Scientist: An aspartate sits beside a proline in a loop of our target, ferrous iron transport protein A from Verrucomicrobia bacterium ADurb.Bin122. A 94-residue minibinder is modelled against that loop.

The target sequence is MTTPTSAPSVLAGQPVGTRVRITAIDLPPDILQRLLEMGLAIGAECIVVRYAPLGDPLQIRVRGSNLAIRRSEAACIHVAAAS

The starting binder is GLSREELRRRAFELAFERLSGDEFAEELIEAFAENEGDLERVAEVLYREYLRRRREGRDAERVYRVYSNINMFDWALEDGDLEEAERVLRTSFQ

Modelled complex:
Amino acid sequence: MTTPTSAPSVLAGQPVGTRVRITAIDLPPDILQRLLEMGLAIGAECIVVRYAPLGDPLQIRVRGSNLAIRRSEAACIHVAAAS
Amino acid sequence: GLSREELRRRAFELAFERLSGDEFAEELIEAFAENEGDLERVAEVLYREYLRRRREGRDAERVYRVYSNINMFDWALEDGDLEEAERVLRTSFQ
Repeated sequence: MTTPTSAPSVLAGQPVGTRVRITAIDLPPDILQRLLEMGLAIGAECIVVRYAPLGDPLQIRVRGSNLAIRRSEAACIHVAAAS
Repeated sequence: GLSREELRRRAFELAFERLSGDEFAEELIEAFAENEGDLERVAEVLYREYLRRRREGRDAERVYRVYSNINMFDWALEDGDLEEAERVLRTSFQ
């Protein structure tokens, strides 16, 4: 009885190959700063490249660099379709 | 540069160094040796230990970090990007 996947989207669980744009990051300042240093800022576009076999972490690509993001952190990163 | 086998061995050595002195570390040696240096089995052992430590209320972050680095390294090898794999060993296992 969930709405079709139009509810607020987070980075965790996005299908492989999906291009998204970061709209908000709800994480503590220390973690947020680390993500910003890796290029994961509000407004940035990224592609979900793959998930580790056990679903954590996930690999994303931002501006040509590949990053590993914890699934628990990705669950707090809000996204919208990039198009 | 290093061959894929040499890179896998080096990745395992760095992971083991981060965890040496821990009784769990011998399990990693067995996983690596038994599977001809297959890091996928090493990663599975690491993740299960991570989950176990979380359930026990123990510090699990060191194990998770090593686990994540092993995945990044293995992904670079899967992509055939040996330079990226070497970069991961040099920078992420620091």

How do they meet?

Colleague: That aspartate, target D56, takes hydrogen bonds from binder Y47 and Y64, and another to its backbone from binder Y67. Binder helix 4 supplies most contacts, crossing target P57 and pairing acidic side chains with target R50 and R70. All structures and binding outcomes here are computed predictions, not measurements. Each round changes the parent sequence, meaning the best binder so far.

Scientist: What happens with Y47→W, Y64→W and N71→R? Both tyrosines bond to target D56, and N71 rests on target P57.

Colleague: Predicted binding is reduced. Both hydrogen bonds disappear, and the new arginine lies against target A52 and P53. Losing the tyrosine hydroxyls is a plausible cause, though the changes aren't separated.

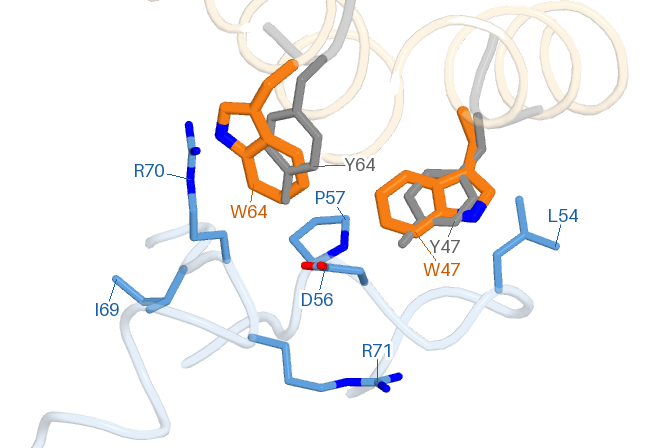
Y64→W and Y47→W near target L54, D56, P57 and R70, with old side chains gray, new ones orange and target residues blue. Here and below, any dashes link polar atoms that lie close in one sampled model; only those that persist from model to model count as bonds in the text.

Scientist: And N71→E alone, replacing that contact with target P57?

Colleague: It gives a predicted loss. The binder adopts another pose, with E71 forming a salt bridge to target R70. The added charge may favor a competing arrangement.

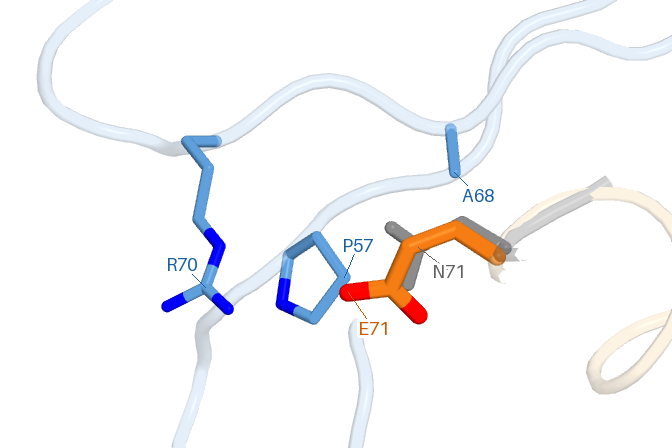
N71→E with target P57, A68 and R70, the old binder overlaid on the new pose.

Scientist: What about V45→A in helix 3, where the valine has no stable contact with the target?

Colleague: Predicted binding is essentially unchanged. Alanine makes no lasting contact either, so trimming this side chain probably matters little to the interface. The parent sequence keeps valine.

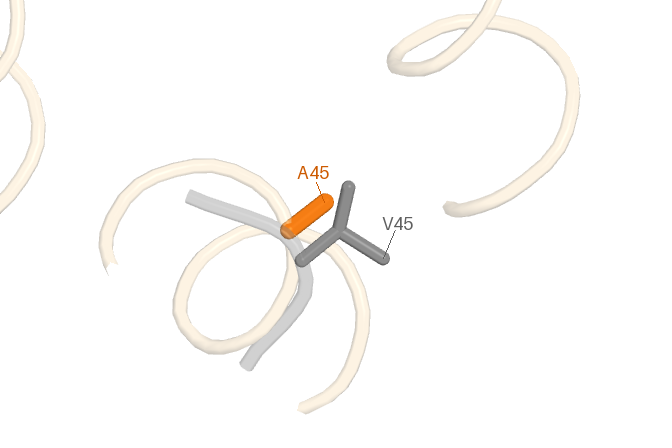
V45→A, with no target residue close enough to show.

Scientist: Take N71→I with W75→K. N71 touches target P57, while W75 in helix 4 spreads over target R50, A52, P57, L58 and Q59.

Colleague: The predicted loss is large, and the binder can't be placed reliably. Lysine lacks the broad ring and would bring positive charge near target R50, although isoleucine may contribute too.

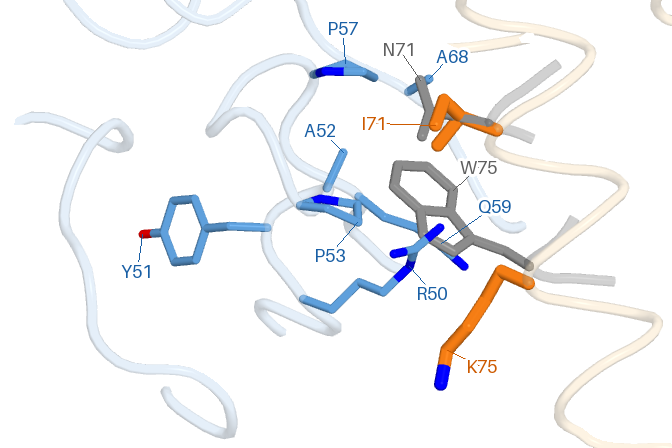
W75→K and N71→I with target R50, A52, P57 and Q59.

Scientist: How about Y47→W with Y64→V? Besides bonding to target D56, those tyrosines touch target L54 and R70, respectively.

Colleague: That pair reduces predicted binding. The binder sits differently, with W47 against target R70 and E73, and V64 against target R34. Without the hydroxyls, it may lose its hold on the loop.

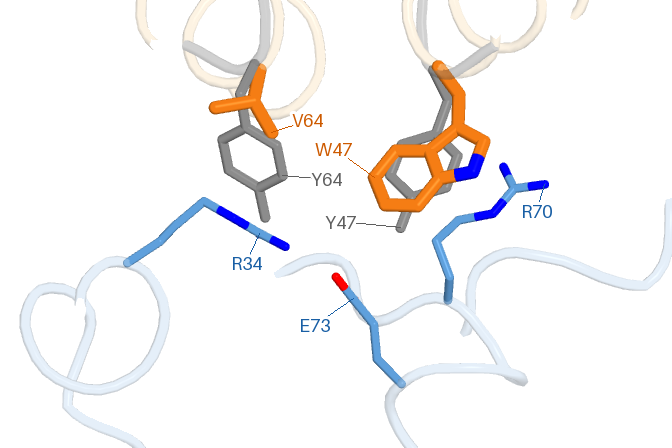
Y47→W and Y64→V with target R34, R70 and E73, the old binder overlaid on the new pose.

Scientist: This round combines Y47→R and M72→Y. Y47 contacts target L54 and D56, and M72 in helix 4 leans on target A68.

Colleague: The result is a predicted loss. R47 retains only target L54, while Y72 bonds to target R34 and touches a wider patch. The pose shifts, breaking binder E61's salt bridge to target R70 and binder Y67's bond to the loop backbone. The new contacts apparently don't repay those lost.

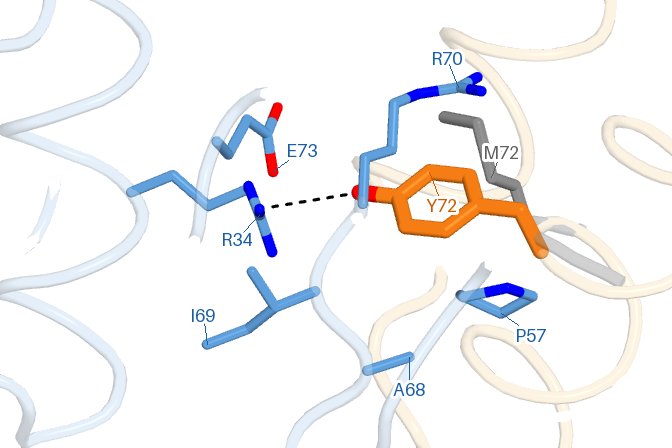
M72→Y with target R34, P57, A68, I69 and R70, the old binder overlaid on the new pose.

Scientist: E78 and D79 in helix 4 both form salt bridges with target R50. What do E78→D and D79→T do?

Colleague: Predicted binding is reduced. D78 keeps its bridge, but T79 has no stable contact, and binder W75 leaves target L58. This suggests the arginine is better held by both acids.

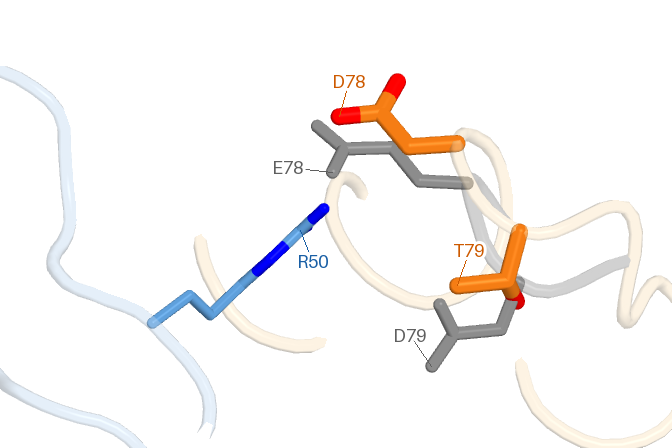
E78→D and D79→T with target R50.

Scientist: What of I29→K? That isoleucine is in helix 2 and has no persistent target contact.

Colleague: It brings a predicted gain, so K29 enters the parent sequence. Lysine doesn't engage the target either, and binder W75 loses its contact with target L58. The contacts don't explain the improvement.

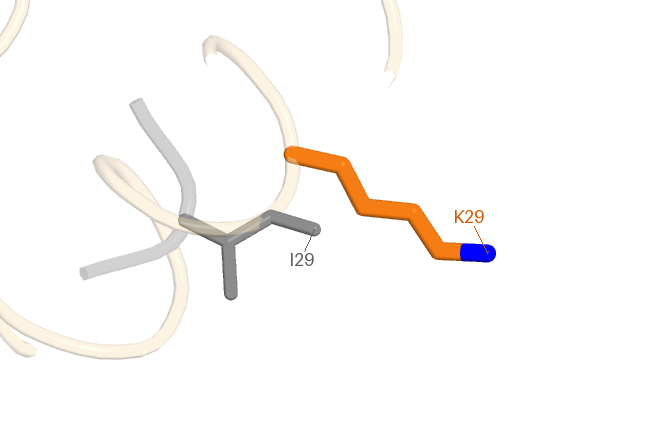
I29→K, with no target residue near enough to draw.

Scientist: Consider W75→Y with E84→N. W75 now covers target R50, A52, P57 and Q59, and E84 in helix 5 grazes target N66.

Colleague: Predicted binding is sharply reduced, with no dependable pose. I suspect tyrosine's smaller ring covers the patch poorly, but this round alone can't assign the blame.

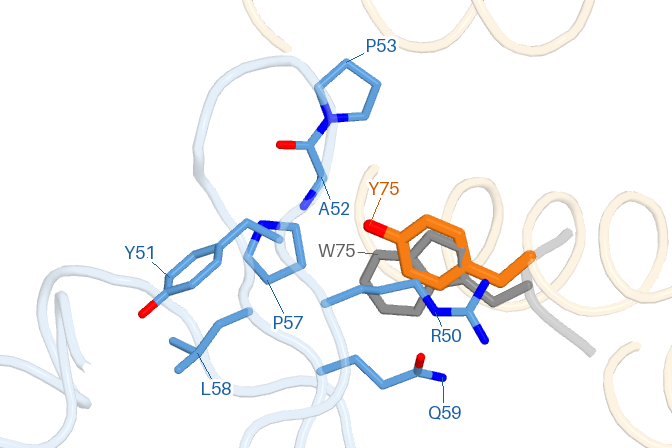
W75→Y with target R50, A52, P57, L58 and Q59.

Scientist: And E61→L with Y64→H, both in helix 4? E61 pairs with target R70, while Y64 touches that arginine and bonds to target D56.

Colleague: Together they cause a large predicted loss. No clear binding arrangement emerges. Leucine can't form the salt bridge, and the shorter histidine may not reach the aspartate, so neighboring anchors could be failing together.

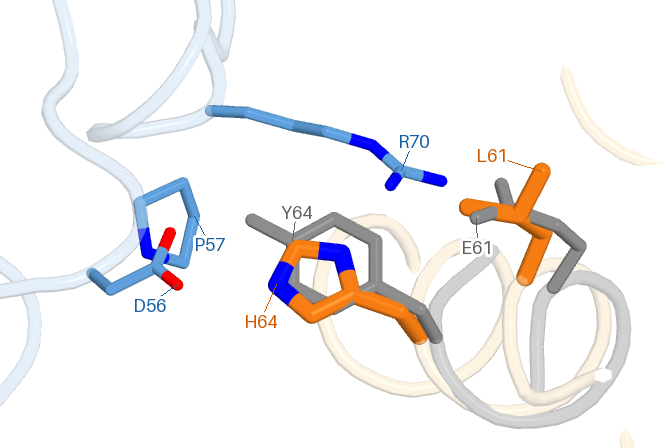
Y64→H and E61→L with target D56, P57 and R70, the variant overlaid on the earlier design's pose.

Scientist: What about W75→P and D79→W, replacing the ring over target P57 and a salt bridge to target R50?

Colleague: Predicted binding is greatly reduced, and the binder's placement is uncertain. Proline removes the aromatic surface and may distort helix 4, while tryptophan puts bulk where there was a complementary charge.

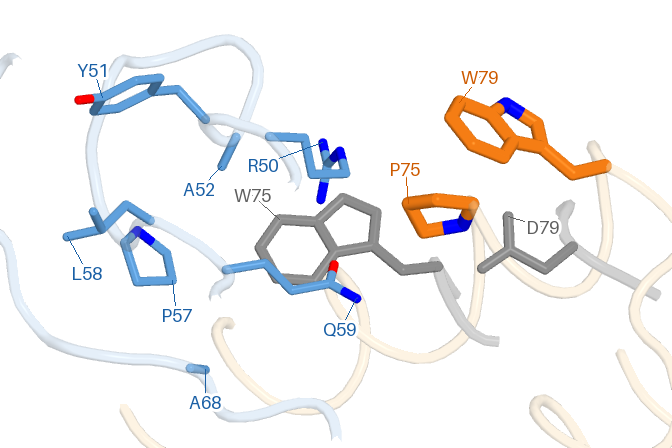
W75→P and D79→W with target R50, A52, P57, Q59 and A68.

Scientist: Take N69→A with N71→E. In helix 4 of this parent sequence, N69 has no regular target contact, and N71 only brushes target A52 and P57.

Colleague: Predicted binding is improved, and both changes carry forward. E71 settles against target A52 and P57, and binder W75 regains target L58, although binder R65 comes near the like charge of target R70. Since N71→E alone gives a predicted loss in the starting binder, context seems to matter. Alanine may steady the helix, but K29 is also present now.

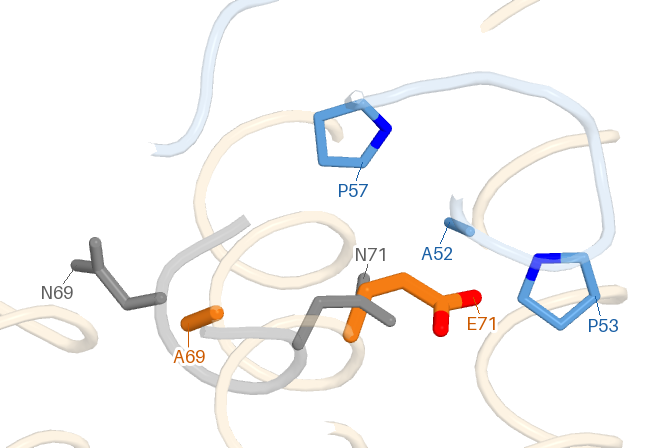
N71→E and N69→A with target A52, P53 and P57.

Scientist: What does D79→F do alone, given the aspartate's bridge to target R50?

Colleague: There is a large predicted loss. F79 finds no stable partner, binder E71 turns to target R50, and binder W75 loses target A52 and P57. The earlier threonine variant also lacks this bridge but suffers less, so aromatic bulk may add to the cost of losing the charge.

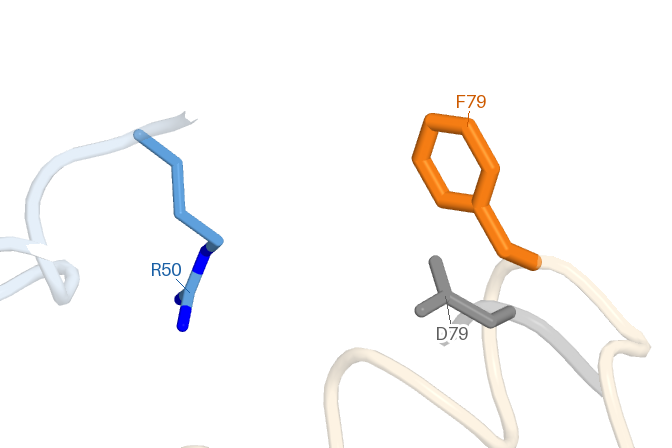
D79→F with target R50.

Scientist: And W75→Y by itself? The tryptophan again spans target R50, A52, P57, L58 and Q59.

Colleague: That single change greatly reduces predicted binding and leaves no trustworthy pose. Being aromatic seems insufficient here. The patch probably needs the breadth and shape of tryptophan's fused rings.

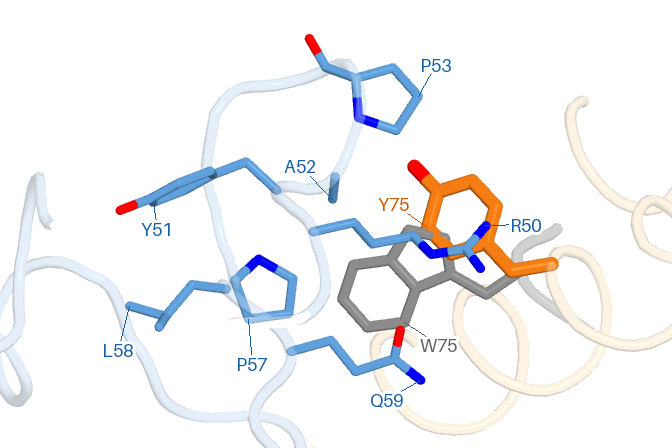
W75→Y beside target R50, A52, P57, L58 and Q59.

Scientist: This round has E44→R, M72→R and G80→D. E44 in helix 3 skims target L54, M72 rests on target A68, and G80, in a loop, has no lasting contact.

Colleague: They yield a predicted gain, and all three join the parent sequence. R44 lies more fully against target L54, R72 keeps target A68, and D80 has no stable partner. Arginine's long hydrocarbon stem can cover nonpolar side chains, which may help, but no single change can take the credit.

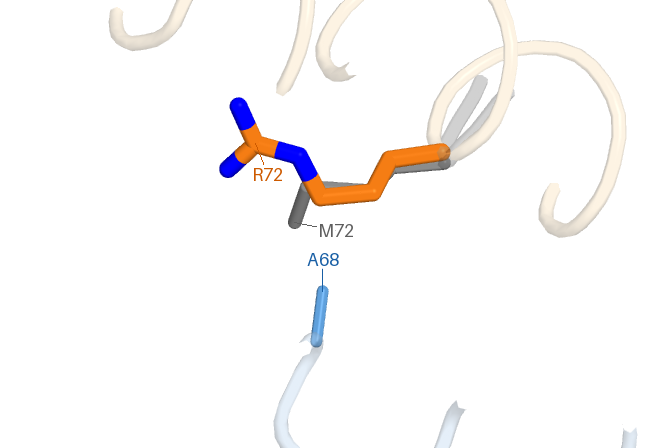
M72→R with target A68.

Scientist: How does R54→E fare? That helix 3 arginine makes no sustained contact with the target.

Colleague: Predicted binding stays about level, and the change isn't kept. Glutamate is likewise unengaged, which probably explains why reversing the charge matters so little.

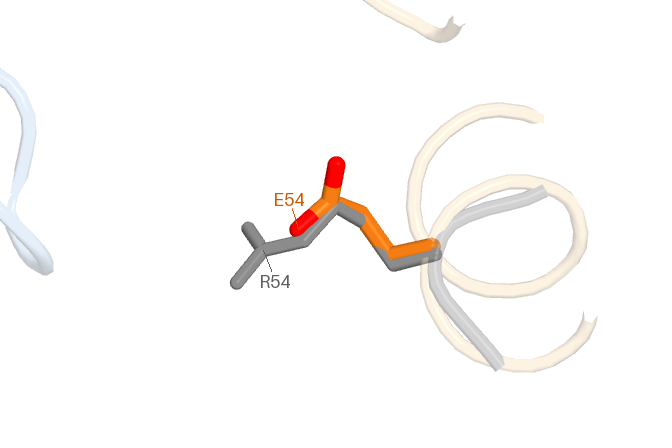
R54→E, with no target residue close enough to appear.

Scientist: What about R65→W, E71→P and D79→F, all in helix 4? R65 grazes target R70, E71 lies on target A52 and P57, and D79 pairs with target R50.

Colleague: The predicted loss is large. W65 has no stable contact, P71 keeps the same partners, and F79 only brushes target R50 and N66. Given its effect alone, D79→F could account for this, though proline may also strain the helix.

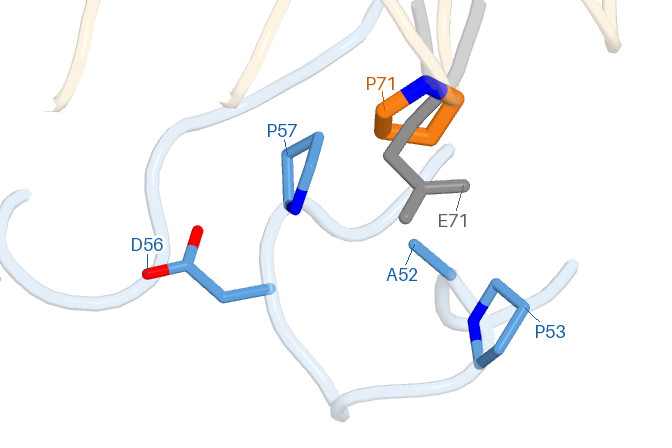
E71→P with target A52, P53, D56 and P57.

Scientist: And E61→S with E78→M? Those glutamates bridge to target R70 and R50, respectively.

Colleague: Predicted binding is severely reduced, with no well-defined pose. Neither replacement is charged, so helix 4 probably loses an anchor toward each end. Their separate costs remain unknown.

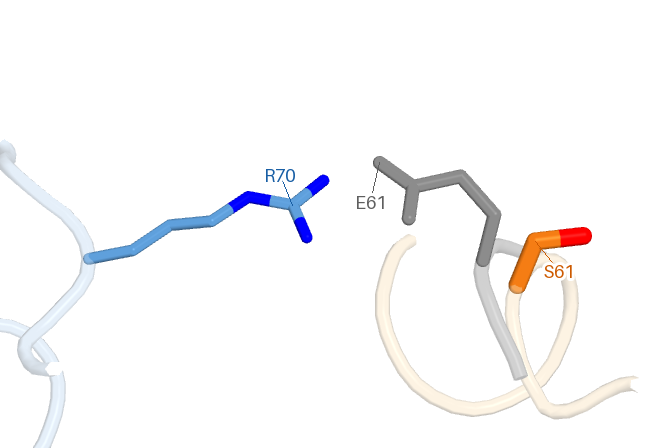
E61→S with target R70, the variant overlaid on the earlier design's pose.

Scientist: Which design comes out best overall?

Colleague: The one carrying I29→K, E44→R, N69→A, N71→E, M72→R and G80→D. Its predicted binding is greatly improved over the start, and its interface is modelled with confidence.

Its sequence is GLSREELRRRAFELAFERLSGDEFAEELKEAFAENEGDLERVARVLYREYLRRRREGRDAERVYRVYSAIERFDWALEDDDLEEAERVLRTSFQ

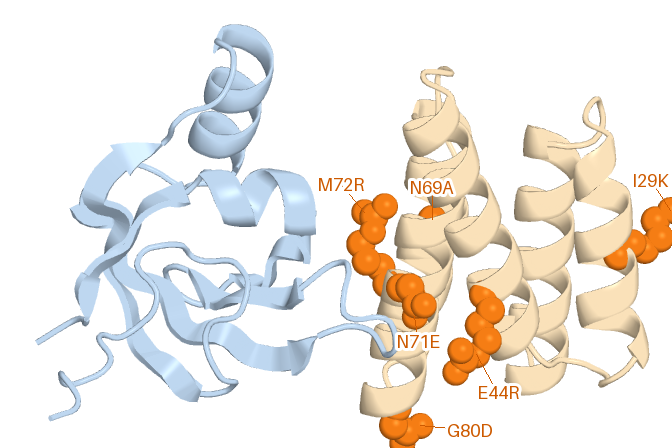
The whole final complex, with the target pale blue, the binder pale orange and side chains that differ from the start as orange spheres.

Scientist: So what does this target want from a binder?

Colleague: The predictions favor a helix that lays tryptophan across the patch around target A52 and P57, with acids on either side: binder E61 for target R70, and binder E78 and D79 for target R50. They also favor tyrosines at binder positions 47, 64 and 67, hydrogen bonding to target D56. Single changes support W75 and D79 most directly. The evidence for Y47, E61, Y64 and E78 comes from combined changes, and that for Y67 from its modelled contacts alone.

Around that core, long side chains at binder positions 44, 71 and 72 can rest on nonpolar target residues despite their charged tips, at least in the combinations kept here. The predictions argue against shrinking W75, putting a bulky aromatic at binder position 79, removing the acids that face the target's arginines, or trading the tyrosine hydrogen bonds for extra contacts elsewhere.